Supplementary Note: Stepwise mutation of a nanobody directed at a bacterial Response regulator

The most distinctive residue of the site is a lysine near the C-terminal end of the target, a Response regulator from Bacteria. It lies beside nonpolar and aromatic residues, and an acidic patch is close by.

Target sequence: MKKILIAEDDPMLADIYSRKFEIGGFEVILASTGLEAVNKARETKPDVILLDLVLPEIDGFEALKQIREDKNLDKTKIIISSNLSQEDERQRAEDLGANGFITKANFTPQEMIEKVQEALLDN

That lysine is K104. Around it lie A105, N106, F107, T108 and P109, while D10, M12, L13, D15, I16 and Y17 form the neighboring surface. The binder is a nanobody, a single antibody domain that usually recognizes its target through three loops, CDR1 to CDR3.

Starting binder sequence: QVQLQESGGGLVQAGGSLRLSCAASGRTFSDLIMGWFRQAPGKEREFVTAISSGGSATNYADSVKGRFTISRDNAKNTAYLQMNSLKPEDTAVYYCAGTRFIGFKRASAIDYWGQGTQVTVSS

Here is the predicted structure of the unmutated complex.
């Protein structure tokens, strides 16, 4: 069973994602802040992280950086989620080691799951 | 193809209540995130509330939390907005909104708009 860590502070989005990924056969782990995301990533070693850029405490870029500095999480796939499709956010996420990028305005819940599943197939 | 039609708007005294309905035509209602936006004179259209396609999760703008309740009846292809403790600043045209996209708080992510219903709250 694949584990997904969902770092999202909006309860409605967290619920939408949890339901879709549970139906998809994932064990779902939730974090509502950037620090909680880093801590739970280290603790649970998920197969994939869906990481929102706007998070309390530390933001998604800082969380991404800290996760990628942990050698035990080198194989963890990280998909960044953003409200806007800005080239600088996409480039910065890629530079910090993200495996994918979702613009919320352009993705349905089903398309988001497919993006995550595609990332898991990439070695 | 979804068409949305609001009803239930009108004039109400401050402290009063109104219930808006949004009837959808088409077979895809149960797949949509449904919500309400409003536009006061001279202002941009702003997010009020949303409800997930299954009805299990909701999101409310801070200005309406505790006063407004969104609900849906997928068997009747209808979304509802119960507005209690109305204030003059709630005066606006209220638009029913439907989308498949997870960026539901942004007007640019909305697939389908109703034509709007006027709500006027007198002091």
């Amino acid at each position: 069973m694949k584990k997904i860590l969902i770092a999202e502070d909006d309860p409605m989005l967290a619920d939408i994602y949890s339901r879709k990924f549970e139906i998809g056969g994932f064990e779902v782990i939730l974090a509502s802040t950037g620090l909680e995301a880093v801590n739970k990533a280290r603790e649970t070693k998920p197969d994939v992280i869906l990481l929102d850029l706007v998070l309390p405490e530390i933001d998604g870029f800082e969380a991404l950086k800290q996760i990628r500095e942990d050698k035990n999480l080198d194989k963890t796939k990280i998909i960044i989620s953003s409200n806007l499709s800005q080239e600088d956010e996409r480039q910065r996420a890629e530079d910090l080691g993200a495996n994918g990028f979702i613009t919320k305005a352009n993705f349905t819940p089903q398309e988001m799951i497919e993006k995550v599943q595609e990332a898991l197939l990439d070695n | 193809q979804v068409q949305l039609q609001e009803s239930g708007g009108g004039l109400v005294q401050a402290g009063g209540s109104l219930r808006l309905s949004c009837a959808a035509s088409g077979r895809t209602f149960s797949d949509l995130i449904m919500g309400w936006f409003r536009q006061a004179p001279g202002k941009e259209r702003e997010f009020v509330t949303a409800i997930s396609s299954g009805g299990s999760a909701t999101n409310y703008a801070d200005s309406v939390k505790g006063r407004f309740t969104i609900s849906r009846d997928n068997a009747k292809n209808t979304a509802y907005l119960q507005m209690n403790s109305l204030k003059p600043e709630d005066t606006a045209v209220y638009y029913c909104a439907g989308t498949r996209f997870i960026g539901f708080k942004r007007a640019s992510a909305i697939d389908y708009w109703g034509q709007g219903t006027q709500v006027t709250v007198s002091s």

Residues were numbered sequentially along each chain. None of the binders described here was made or assayed; the structures and the effects on binding are all computed predictions. Each mutant was compared with the reference, the best design so far, and replaced it only if predicted to be better.

1. The first mutant was S52T + I102V, with one mutation in CDR2 and one in CDR3. For the binder in complex with the target, this was predicted to be an affinity-enhancing change, and the mutant became the reference. The starting binder had no reliable predicted placement, so its old contacts were unknown. In the mutant, T52 packed against target M12 and I16, and V102 against Y17, K104 and P109, with a backbone H-bond to F107. Both new side chains offer nonpolar surface to a largely nonpolar area, which may have helped, but their contributions were not separated.

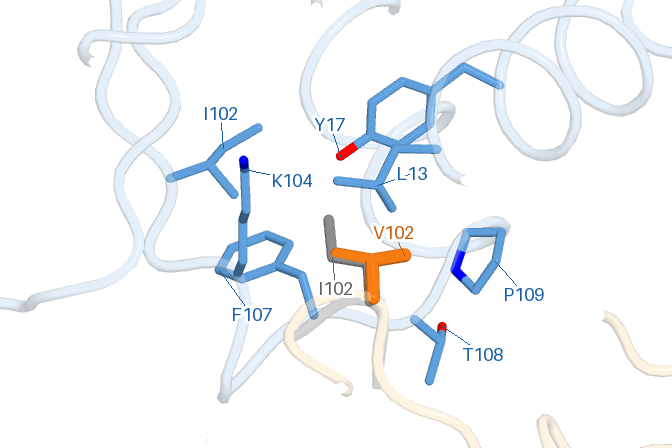
Close-up of I102V near target Y17, K104, F107 and P109, with the old side chain gray, the new one orange and the target's residues blue. In every panel, a dashed line is a polar contact in that particular model; the text goes by what most predictions agree on, which may be fewer bonds.

2. The second mutant carried I33W in CDR1. The grip of this variant on the target was predicted to loosen greatly, and the reference was kept. I33 had only grazed target M12 and I16. With W33, no dependable complex was predicted, so any new contacts are unknown. Tryptophan is much larger than isoleucine, and its bulk may have been hard to accommodate here.

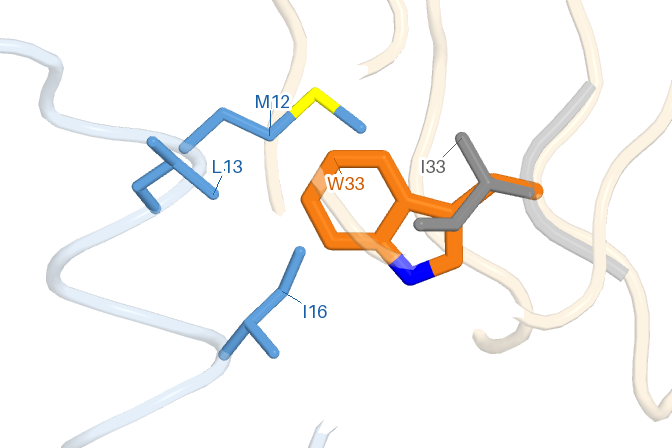
Close-up of I33W, laid onto the pose of the earlier design, with target M12, L13 and I16.

3. The third mutant carried F101R in CDR3. Provided F101R was present, the binder's hold on the target was predicted to stay about the same, and the reference was kept. F101 had packed against target A105, N106, F107 and T108. R101 still lay against N106 and F107, and its side chain formed an H-bond to the backbone of A105. That polar contact may have offset the loss of the aromatic ring.

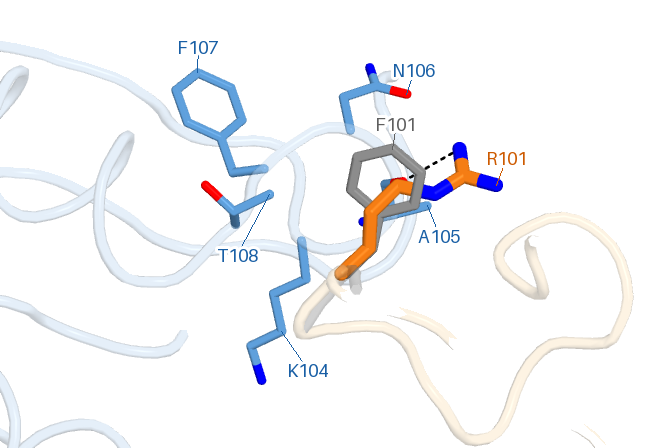
Close-up of F101R with target A105, N106, F107 and T108.

4. The fourth mutant carried K105Y in CDR3. Relative to the reference, K105Y was predicted to make the interaction with the target much weaker, and it was not adopted. K105 had formed a salt bridge with target D10. The mutant gave no trustworthy binding arrangement. Tyrosine lacks lysine's positive charge, so the loss of attraction to the acidic D10 is a plausible reason.

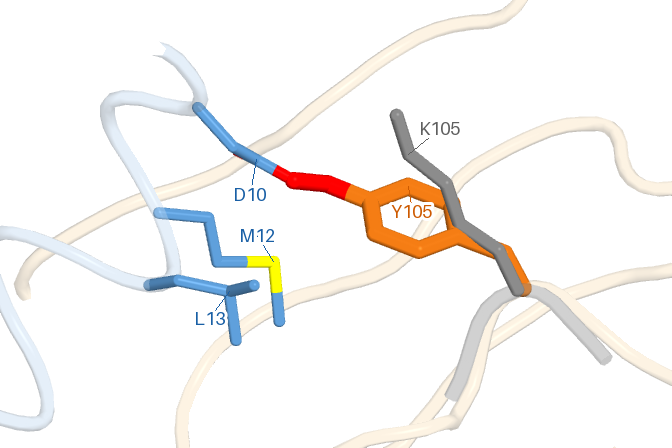
Close-up of K105Y with target D10, M12 and L13.

5. The fifth mutant carried S56W in CDR2. The binder with S56W was predicted to be a far weaker hit than the reference, which stayed in place. S56, a small polar residue, had made an H-bond to target D15. No firm pose was predicted for W56. Tryptophan is bulky and mostly nonpolar, which may suit a position facing an acidic residue poorly.

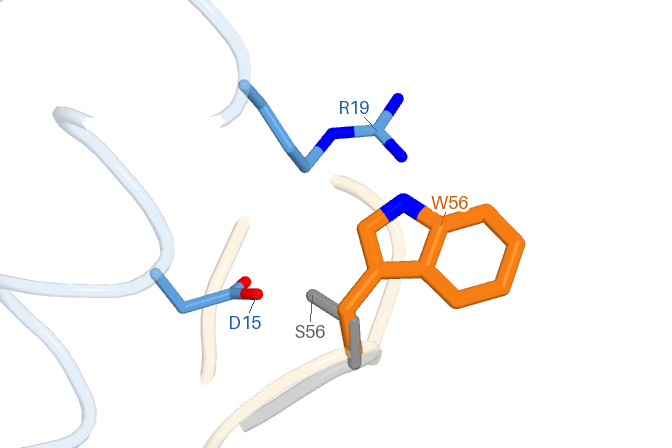
Close-up of S56W with target D15 and R19.

6. The sixth mutant carried G103Y in CDR3. For the binder in complex with the target, this was predicted to be a strongly affinity-reducing change, and the reference was retained. G103 had formed a backbone-to-backbone H-bond with target K104. With Y103, the model no longer placed the binder reliably. Glycine has no side chain, so the new bulk may have disturbed this close backbone contact.

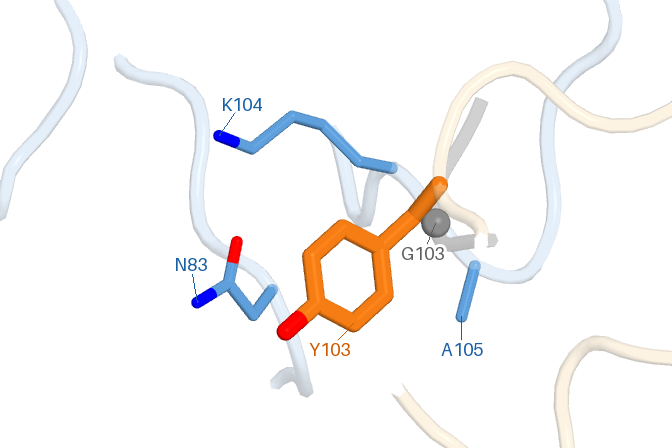
Close-up of G103Y with target N83, K104 and A105.

7. The seventh mutant carried G103E, at the same CDR3 position. The grip of this variant on the target was predicted to loosen greatly, and the mutation was dropped. The contact at stake was again the backbone H-bond between G103 and target K104, and again no dependable pose resulted. Glutamate's negative charge might have been expected to favor the nearby lysine, but any such attraction did not rescue binding in the prediction. Adding a side chain may itself be the problem.

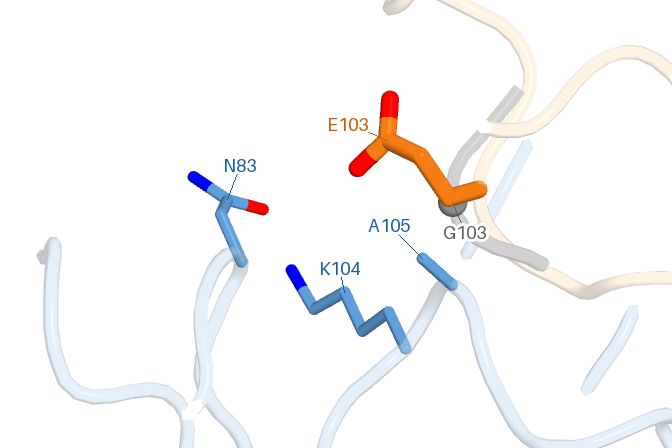
Close-up of G103E with target N83, K104 and A105.

8. The eighth mutant carried A50P in CDR2. Provided A50P was present, the binder's hold on the target was predicted to loosen greatly, and the reference was unchanged. The small A50 had packed against target M12. The mutant had no credible predicted placement. Proline's ring restricts the backbone, which may have disturbed the loop, although the lone contact with M12 cannot show this.

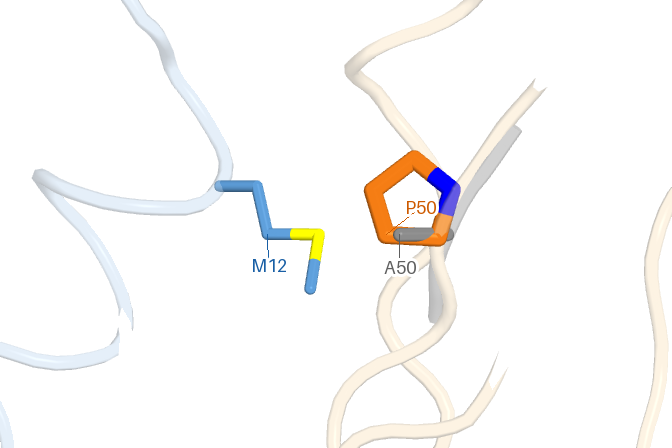
Close-up of A50P, laid onto the pose of the earlier design, with target M12.

9. The ninth mutant carried F101L in CDR3. Relative to the reference, F101L was predicted to make the interaction with the target much weaker, and it was rejected. F101 had lain against target A105, N106, F107 and T108. For L101, no clear binding arrangement emerged. Leucine is nonpolar but has neither phenylalanine's aromatic ring nor the polar group by which R101 had reached A105, and this may explain the difference.

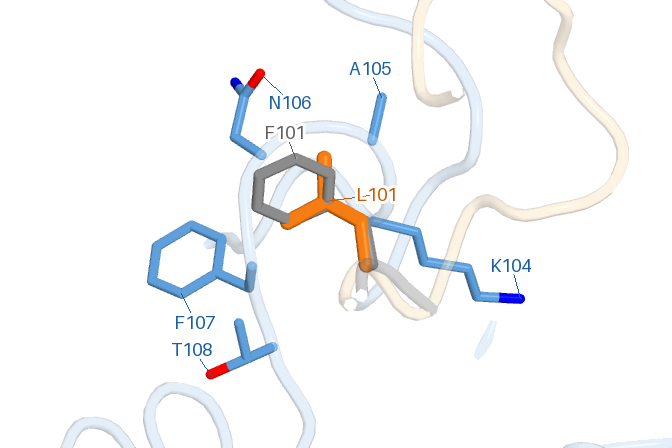
Close-up of F101L with target A105, N106, F107 and T108.

10. The tenth mutant was T58V + F104L, with mutations in CDR2 and CDR3. The binder with T58V + F104L was predicted to be a far weaker hit than the reference, which was kept. T58 had only skimmed target M12, whereas F104 had packed against M12 and L13. No reliable complex was predicted for the pair. The loss of the aromatic ring at position 104 may have mattered, but the two mutations were not tested apart.

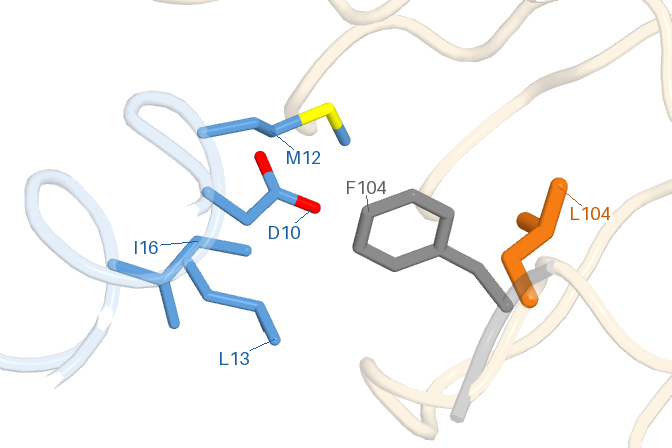
Close-up of F104L, laid onto the pose of the earlier design, with target D10, M12, L13 and I16.

11. The eleventh mutant carried V102L in CDR3. For the binder in complex with the target, this was predicted to be an affinity-enhancing change, and the mutant became the reference. V102 had packed against target Y17, K104 and P109, with a backbone H-bond to F107. L102 kept these contacts, added packing against L13, F107, T108 and M112, and gained a backbone H-bond with K104. Elsewhere, binder R106 lost its contact with N83. Leucine's longer nonpolar side chain probably filled this greasy area better.

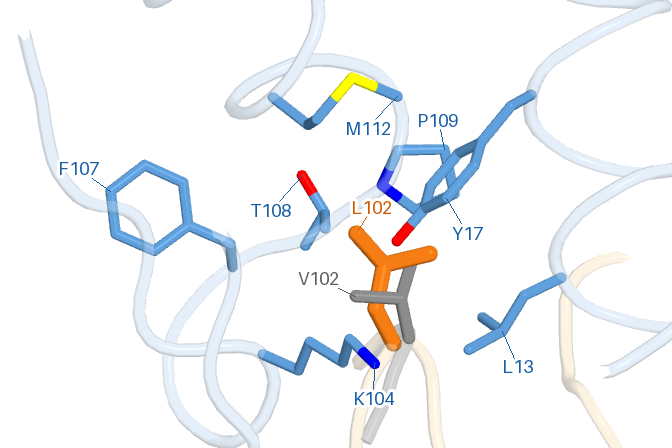
Close-up of V102L with target L13, Y17, K104, F107, P109 and M112.

12. The twelfth mutant carried R100Y in CDR3. The grip of this variant on the target was predicted to loosen greatly, and the reference was retained. R100 had made only marginal contact with target T108 and P109, and Y100 yielded no pose that could be trusted. Tyrosine removes a positive charge, but contacts this slight do not explain so large a predicted loss.

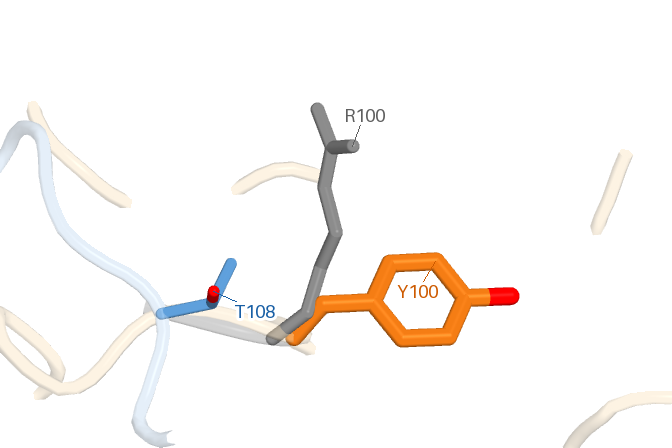
Close-up of R100Y, laid onto the pose of the earlier design, with target T108.

13. The thirteenth mutant was G103I + R106S, both in CDR3. Provided both were present, the binder's hold on the target was predicted to loosen greatly, and neither was carried forward. G103 had formed its backbone H-bond with target K104, and R106 had packed against L84. The mutant had no convincing predicted placement. Serine is much shorter than arginine and isoleucine adds bulk where glycine had none; either change could have contributed.

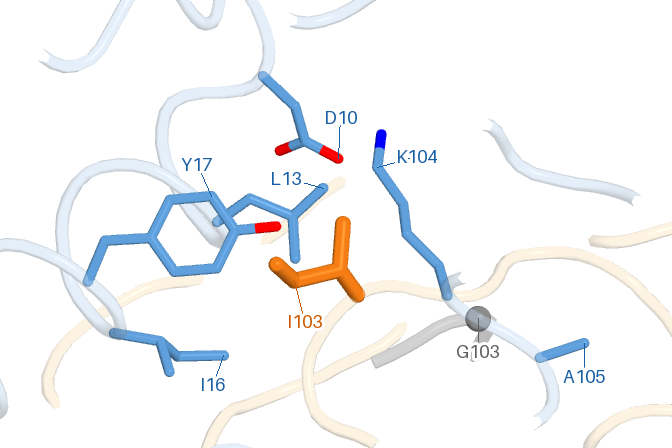
Close-up of G103I, laid onto the pose of the earlier design, with target L13, Y17, K104 and A105.

14. The fourteenth mutant carried G103Y, now tested with L102 in the reference. Relative to that reference, G103Y was predicted to make the interaction with the target much weaker, and it was not adopted. This time a pose was obtained. Y103 packed against target N83, L84, K104 and A105, but the backbone H-bond with K104 was gone, and binder A109 no longer touched A105. The added packing apparently did not make up for what the bulky side chain displaced.

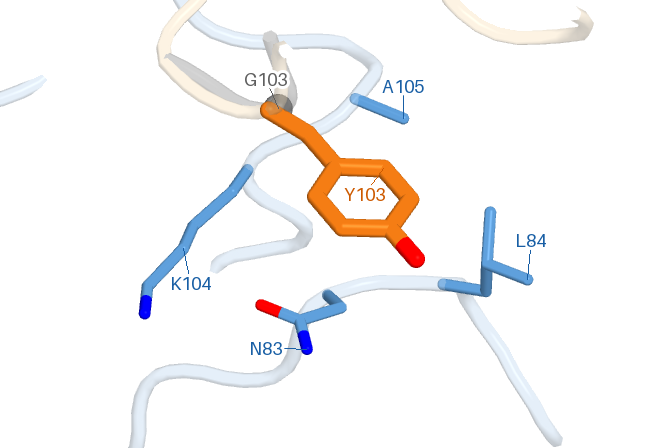
Close-up of G103Y with target N83, L84, K104 and A105.

15. The fifteenth mutant carried F101I in CDR3. The binder with F101I was predicted to be a far weaker hit than the reference, which stayed in place. F101 had packed against target A105, N106, F107 and T108, and I101 gave no dependable arrangement. Like leucine, isoleucine is nonpolar without being aromatic, so greasiness alone seems insufficient here.

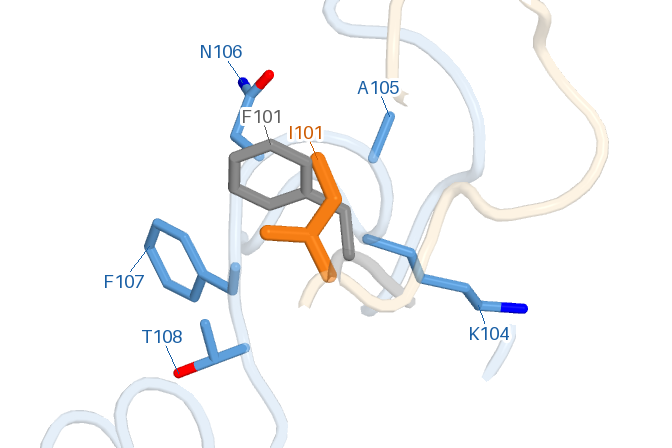
Close-up of F101I with target A105, N106, F107 and T108.

16. The sixteenth mutant carried F104Y in CDR3. For the binder in complex with the target, this was predicted to be an affinity-enhancing change, and the mutant became the reference. F104 had packed against target M12 and L13. Y104 kept both contacts, also lay against D10 and formed an H-bond to it. Tyrosine retains the aromatic ring and adds a hydroxyl group, which probably suits a spot where nonpolar residues meet an acidic one.

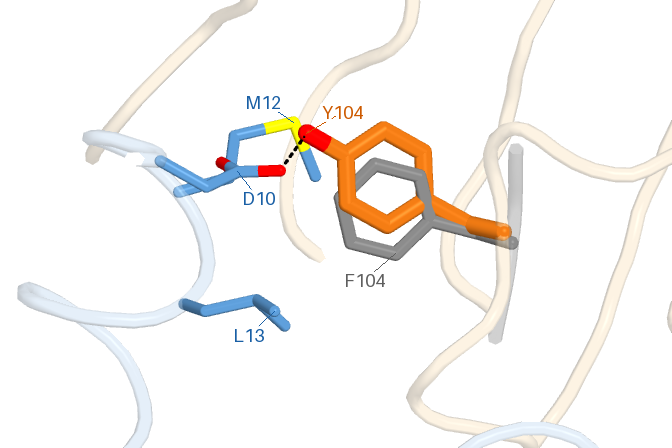
Close-up of F104Y with target D10, M12 and L13.

The best design overall was therefore the sixteenth mutant, which differed from the starting binder by S52T, I102L and F104Y. It was predicted to bind far better than the start.

Best binder sequence: QVQLQESGGGLVQAGGSLRLSCAASGRTFSDLIMGWFRQAPGKEREFVTAITSGGSATNYADSVKGRFTISRDNAKNTAYLQMNSLKPEDTAVYYCAGTRFLGYKRASAIDYWGQGTQVTVSS

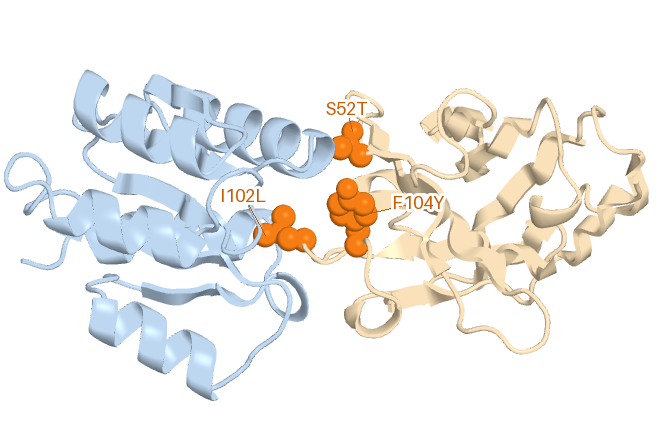
The whole complex, with the target pale blue, the binder pale orange and the side chains that differ from the start shown as orange spheres.

Taken together, the predictions favor a binder whose CDR3 carries most of the interface. Position 102 favored leucine over valine, within a nonpolar pocket lined by target L13, Y17, P109 and M112. Position 104 favored tyrosine, whose ring met M12 and L13 while it also bonded to D10; leucine there failed only in company with T58V. Position 101 favored phenylalanine, with arginine about equal, against A105, N106 and F107; leucine and isoleucine were poor substitutes. Position 103 favored glycine, which kept its backbone close to K104: tyrosine and glutamate were both unfavorable, and isoleucine was tested only alongside R106S.

In CDR2, the predictions favored small side chains: alanine at 50 and threonine at 52 near M12, and serine at 56 near D15 and R19. The benefit of T52 was never separated from that of the change at 102. The advice for positions 33, 50, 56, 100 and 105 rests on a single substitution each. With that caution, the changes to avoid are tryptophan at 33 or 56, proline at 50, and replacement of the positively charged R100 or K105 by tyrosine.